# Mutating a minibinder against a DUF488 domain-containing protein

The starting design is a 63-residue minibinder that lays two helices across its target, a DUF488 domain-containing protein. Structures and outcomes alike are computed, so every verdict on binding is a prediction from a modeled interface, never a measurement.

Target sequence: MEIYTIGFTKKSAEEFFEILKQNGIKCLIDVRLHNQSQLAGFAKRNDLKYFLRELCGTEYQHEPRLAPTEEILEDYRHKKIGWEEYRQRFLKLLADRKVAEFLPRQLFETPTVLLCSESQAEYCHRRLVAEYLQRVWGDVVIRDL

Starting binder: MTRKEEKEFRIRQIQEIDEAFVRYFKYIKENGLLSIDELIKLVNKFQNVMDELIEELEEEFDQ

The binder's Phe25, Ile36, Ile40 and Val43 cover a hydrophobic patch on the target's helices, formed by Phe17, Tyr50, Phe51 and Leu55. Its Ile11, Asp18, Gln47 and Ile54 meet the target loop running from Leu39 to Phe42. Each variant below mutates the best binder so far, the incumbent, and is compared with it.

## Threonine in place of Ile11, tryptophan in place of Phe25, methionine in place of Lys29

Ile11 touches target Leu39, Phe25 rests against target Tyr50, Phe51 and Leu55, and Lys29 forms a salt bridge with target Glu54. Would these mutations disrupt binding?

Result: Yes, predicted binding is badly disrupted. Thr11 and Trp25 keep the same partners, while Met29 touches target Tyr50 and Glu54 but cannot form a salt bridge. That loss, or crowding by the larger ring, may contribute.

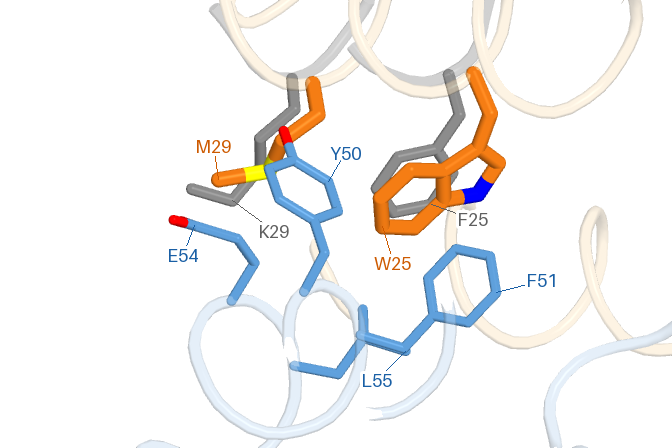
Tryptophan in place of Phe25 and methionine in place of Lys29 near target Tyr50, Phe51, Glu54 and Leu55, with old side chains gray, new ones orange and target residues blue. These views use one predicted model apiece and draw its polar contacts as dashes; the text goes by what most predictions agree on, which may be fewer bonds.

## Leucine in place of Val43, serine in place of Asn44

Val43 touches only target Phe51, and Asn44 hydrogen-bonds to target Ser12 and the backbone of Ala13 and Glu14. Does this pair raise predicted binding?

Result: It does, and both mutations enter the incumbent. Leu43 reaches target Ala13, Phe17, Phe42 and Phe51, while Ser44 keeps only the backbone bond to Glu14. The longer leucine plausibly fills a hydrophobic pocket better, though neither mutation is tested alone.

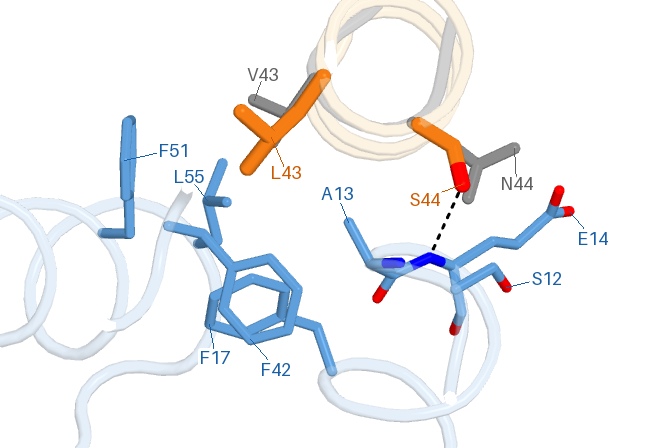
Leucine in place of Val43 and serine in place of Asn44, with target Ala13, Glu14, Phe17, Phe42 and Phe51.

## Arginine in place of Lys29, asparagine in place of Ser44, lysine in place of Glu58

Lys29 pairs with target Glu54, Ser44 bonds to the backbone of target Glu14, and Glu58 has no lasting contact. If these mutations were made, would binding suffer?

Result: No, it is predicted to hold about steady, and the incumbent stays. Arg29 keeps the salt bridge, Lys58 makes no stable contact, and Asn44 recovers its hydrogen bonds as binder Gln47 shifts partners. This hints that the earlier gain owes more to Leu43 than to Ser44.

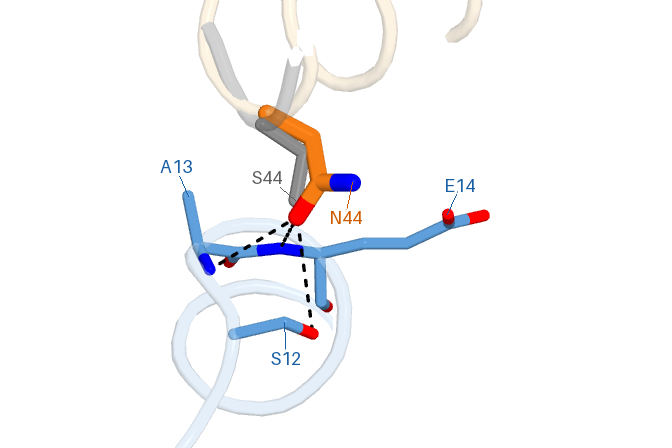
Asparagine in place of Ser44, with target Ser12, Ala13 and Glu14.

## Tyrosine in place of both Ile36 and Ile54

Ile36 sits against target Leu55, and Ile54 against target Leu39. What is the expected binding outcome?

Result: Probably much diminished binding. Tyr36 adds a hydrogen bond to target Glu18, and Tyr54 still touches target Leu39. However, binder Asp37 loses its salt bridge to target Lys21, and binder Ile11 and Asp18 lose loop contacts, suggesting that the bulky rings displace their neighbors.

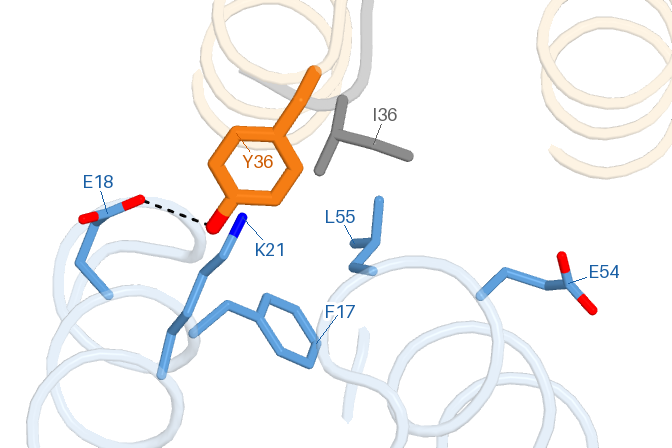
Tyrosine in place of Ile36, with target Glu18, Lys21 and Leu55.

## Phenylalanine in place of Met50, isoleucine in place of Leu57

Met50 lies against target Ala40, and Leu57 grazes target Leu39. Would these mutations disrupt binding?

Result: Yes, modeled binding weakens. Phe50 only brushes target Ala40, Ile57 has no lasting contact, and binder Asp18 loses its backbone bond to target Gly41. Flexible methionine may follow this loop better than a rigid ring.

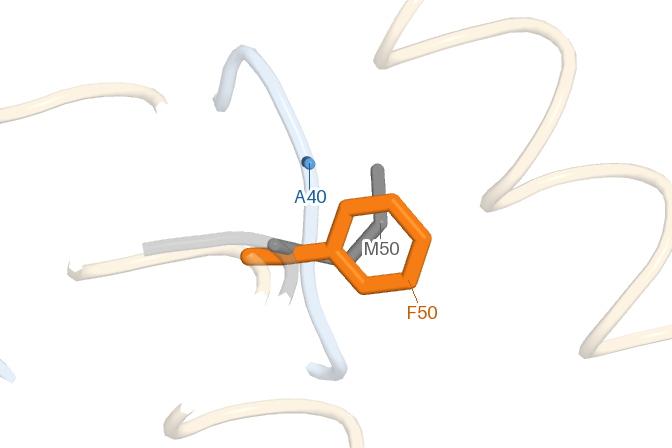
Phenylalanine in place of Met50, with target Ala40.

## Valine in place of Ile14, alanine in place of both Asp18 and Val22

Ile14 touches target Leu39, and Val22 touches target Asp47. Asp18 engages target Ala40, Gly41 and Lys44, despite the nearby like charge of Asp47. Does this variant raise predicted binding?

Result: It doesn't; it lowers it sharply. Val14 and Ala18 lose steady contact, and Ala22 scarcely reaches target Asp47. Shortening all three probably leaves the first helix with too little grip.

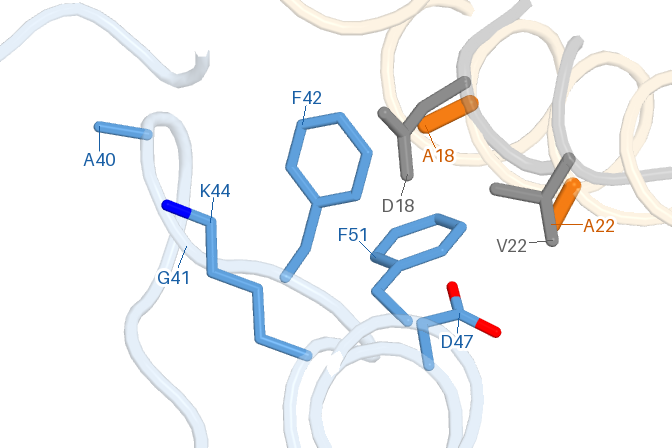
Alanine in place of Asp18 and Val22, with target Ala40, Gly41, Lys44 and Asp47.

## Arginine in place of Gln15, Glu19 and Lys29

Gln15 touches target Leu39, Glu19 has no regular partner, and Lys29 pairs with target Glu54. If these mutations were made, would binding suffer?

Result: No, predicted binding actually improves, and all three join the incumbent. Arg15 and Arg29 keep the same partners and Arg19 finds none, so direct contacts do not explain the gain. Added positive charge may suit a surface carrying the target's Asp47 and Glu54.

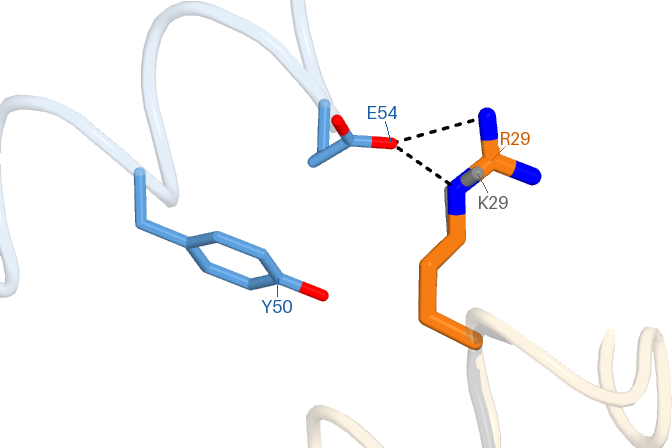
Arginine in place of Lys29, with target Tyr50 and Glu54.

## Asparagine in place of both Ile11 and Phe25

Ile11 meets target Leu39, while Phe25 covers target Tyr50, Phe51 and Leu55. What is the expected binding outcome?

Result: Probably greatly diminished binding. The variant has no reliable modeled placement, so its contacts are unknown. Small polar amides are likely poor substitutes on these hydrophobic surfaces.

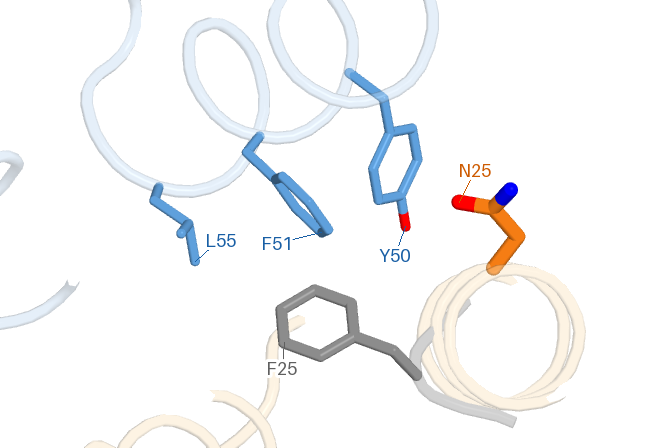
Asparagine in place of Phe25, overlaid on the earlier design's pose, with target Tyr50, Phe51 and Leu55.

## Leucine in place of Ile14, asparagine in place of Ile40

Ile14 contacts target Leu39, and Ile40 contacts target Glu14 and Leu55. Would these mutations disrupt binding?

Result: Yes, severely, according to the prediction. Leu14 hardly reaches target Leu39, and both Asn40 and binder Phe25 lose target Leu55. A polar side chain at position 40 may loosen the hydrophobic cluster.

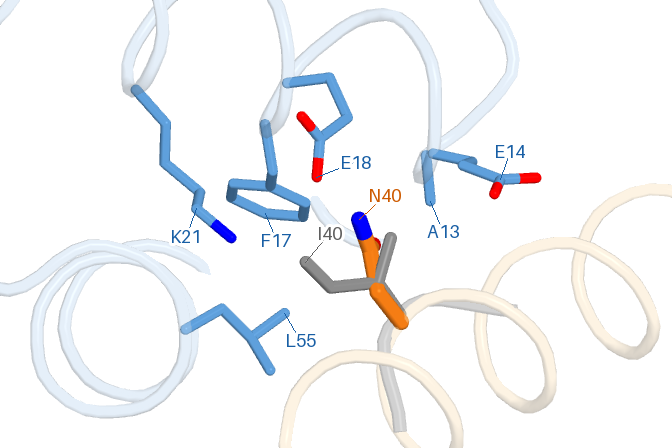
Asparagine in place of Ile40, with target Glu14, Phe17 and Leu55.

## Aspartate in place of Lys26, arginine in place of Ile40, glutamate in place of Met50

Lys26 leans on target Tyr50, Ile40 on target Glu14 and Leu55, and Met50 on target Ala40. Does this variant raise predicted binding?

Result: It doesn't; binding is modeled as far weaker. Asp26 hydrogen-bonds to target Tyr50 and Arg40 to the backbone of target Leu55, but Glu50 loses contact, and binder Ile14 and Asp18 slip from the loop. The new bonds may not repay the cost of putting charges against nonpolar surfaces.

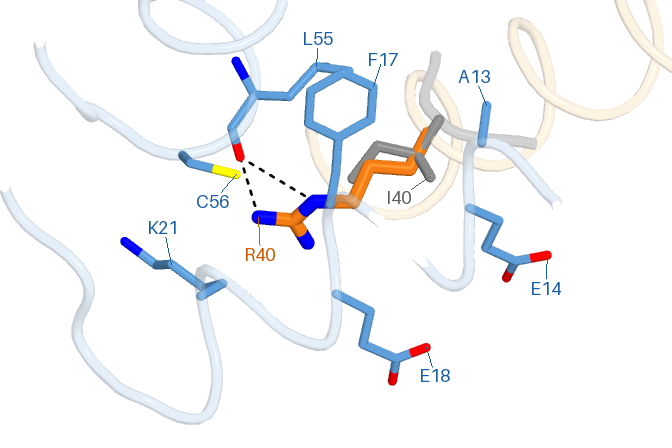
Arginine in place of Ile40, with target Glu14, Phe17 and Leu55.

## Histidine in place of Phe25, tyrosine in place of Leu39, leucine in place of Gln47

Phe25 covers target Tyr50, Phe51 and Leu55, and the binder's Leu39 also touches Leu55. Gln47 bonds to the backbone of target Lys11 and Ala13. If these mutations were made, would binding suffer?

Result: Yes, predicted binding suffers greatly, and no dependable pose emerges. Leucine's side chain cannot hydrogen-bond, histidine is more polar than phenylalanine, and tyrosine adds bulk; any of these could be responsible.

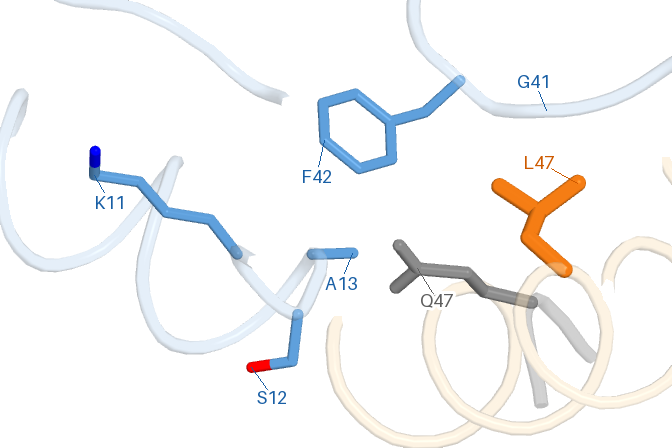
Leucine in place of Gln47, overlaid on the earlier design's pose, with target Lys11, Ala13 and Phe42.

## Arginine in place of Gln47, leucine in place of Ile54

Besides its backbone bonds, Gln47 touches target Ser12 and Phe42, while Ile54 touches target Leu39. What is the expected binding outcome?

Result: Probably a steep fall in binding. Arg47 retains only target Phe42. Leu54 keeps target Leu39, but binder Ile14 and Arg15 lose it. Arginine likely lacks the geometry to reproduce glutamine's hydrogen bonds.

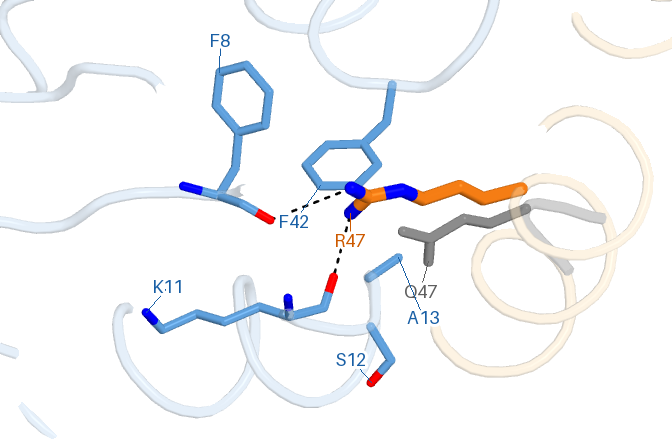
Arginine in place of Gln47, with target Lys11, Ser12, Ala13 and Phe42.

## Tyrosine in place of Asp37, asparagine in place of Gln47, valine in place of Ile54

Asp37 pairs with target Lys21 near the like-charged Glu18, Gln47 bonds to the target's backbone, and Ile54 meets target Leu39. Would these mutations disrupt binding?

Result: Yes, predicted binding drops heavily, and the variant cannot be placed with confidence. Tyrosine removes the salt-bridging charge, while asparagine and valine, each a carbon shorter, may fall short of their partners.

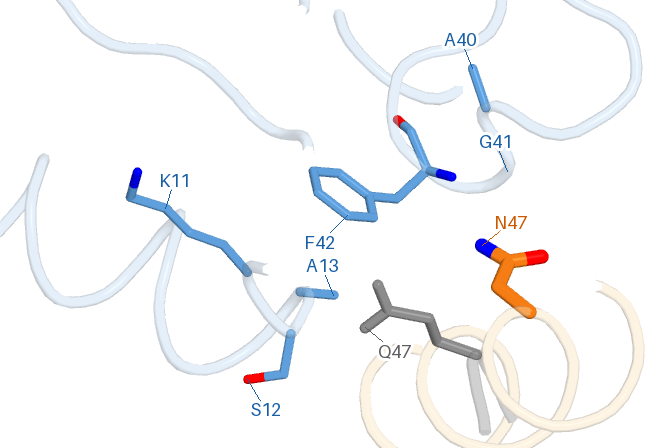
Asparagine in place of Gln47, with target Lys11, Ser12, Ala13 and Phe42.

## Threonine in place of both Ile11 and Leu39, glutamate in place of Ile40

Ile11 touches target Leu39. The binder's Leu39 and Ile40 both meet target Leu55, and Ile40 also touches target Glu14. Does this variant raise predicted binding?

Result: It doesn't; it lowers it greatly. Both threonines keep their partners. Glu40 gains a salt bridge to target Lys21, but abandons Leu55 and approaches the like-charged Glu18. Binder Phe25 loses target Tyr50 and Leu55, again suggesting a loosened hydrophobic cluster.

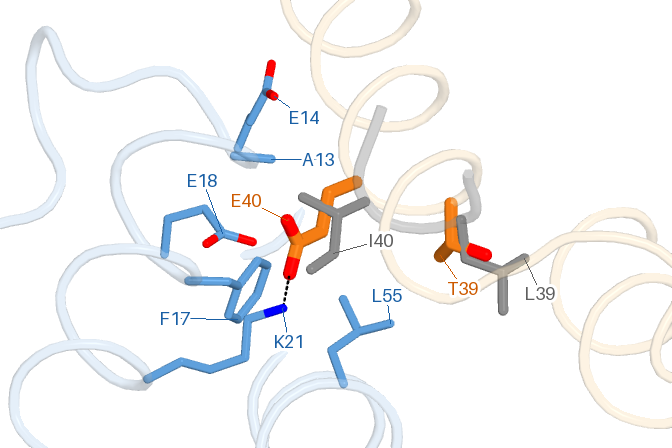
Glutamate in place of Ile40 and threonine in place of Leu39, with target Glu18, Lys21 and Leu55.

## Asparagine in place of Asp18, isoleucine in place of Lys41, tryptophan in place of Ile54

Asp18 touches target Ala40 and bonds to the backbone of Gly41. Lys41 contacts target Glu14, and Ile54 contacts target Leu39. If these mutations were made, would binding suffer?

Result: Yes, it is expected to suffer. Asn18 loses both loop contacts, and Ile41 merely skims target Glu14. Trp54 reaches target Gln38 and Leu39, but its bulk may be why binder Ile14, Arg15 and Met50 lose their former partners.

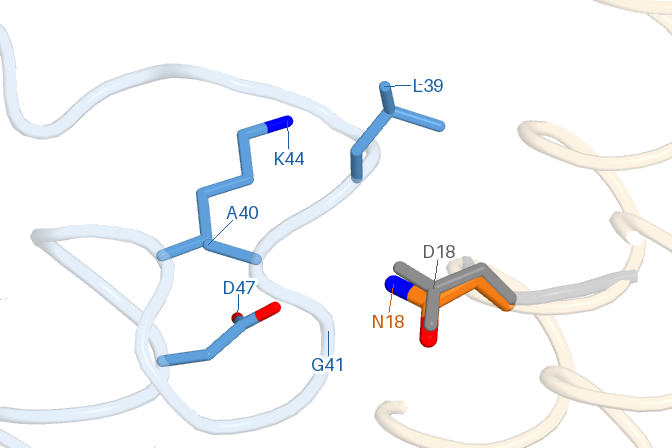
Asparagine in place of Asp18, with target Ala40, Gly41 and Asp47.

## Valine in place of Ile14, tryptophan in place of Leu43

Ile14 touches target Leu39, and Leu43 nestles among target Ala13, Phe17, Phe42 and Phe51. What is the expected binding outcome?

Result: Probably far weaker binding. Val14 loses contact. Trp43 keeps leucine's partners, but binder Asp18 and Gln47 lose backbone bonds to target Gly41 and Lys11 respectively. Tryptophan may overfill the pocket and push the binder outward.

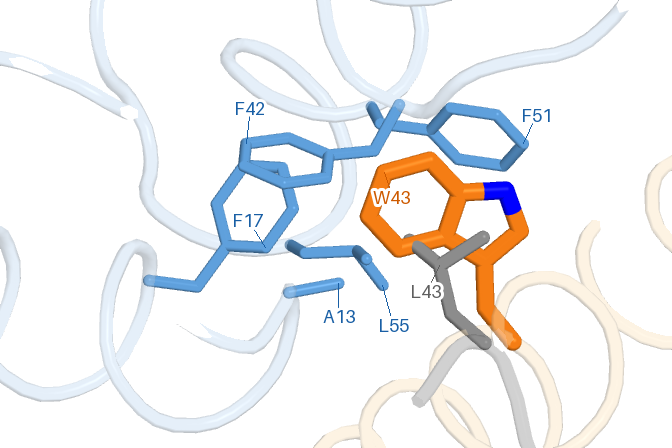
Tryptophan in place of Leu43, with target Ala13, Phe17, Phe42 and Phe51.

## The final design and what the target wants

The best design carries arginine in place of Gln15, Glu19 and Lys29, leucine in place of Val43 and serine in place of Asn44. Its interface is modeled confidently, and its predicted binding is far better than the starting design's.

Final binder: MTRKEEKEFRIRQIREIDRAFVRYFKYIRENGLLSIDELIKLLSKFQNVMDELIEELEEEFDQ

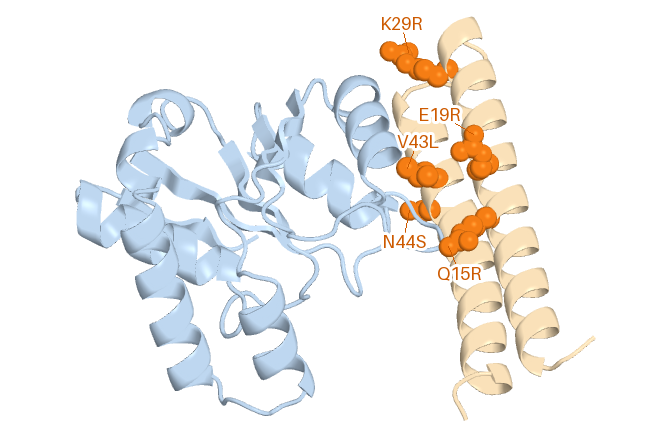
The final complex, with the target pale blue, the binder pale orange and side chains that differ from the start as orange spheres.

Because the mutations come in groups, preferences at single positions are inferences. The predictions favor binder Phe25 and medium-sized aliphatic residues at 36, 39, 40 and 43 over the target's hydrophobic patch, with leucine at 43. Against the loop at target Leu39 and Ala40, they favor binder Ile11, Ile14, Met50 and Ile54.

Among polar contacts, they favor binder Asp18 and Gln47 for backbone hydrogen bonds, Asp37 opposite target Lys21, and a positive residue at 29 opposite target Glu54. Arginines at binder positions 15 and 19 may help, while 44 accepts serine or asparagine.

The predictions disfavor polar or charged residues at the binder's hydrophobic positions, shortened side chains along the target loop, and large rings at 36, 43, 50 or 54, even when such mutations create new contacts.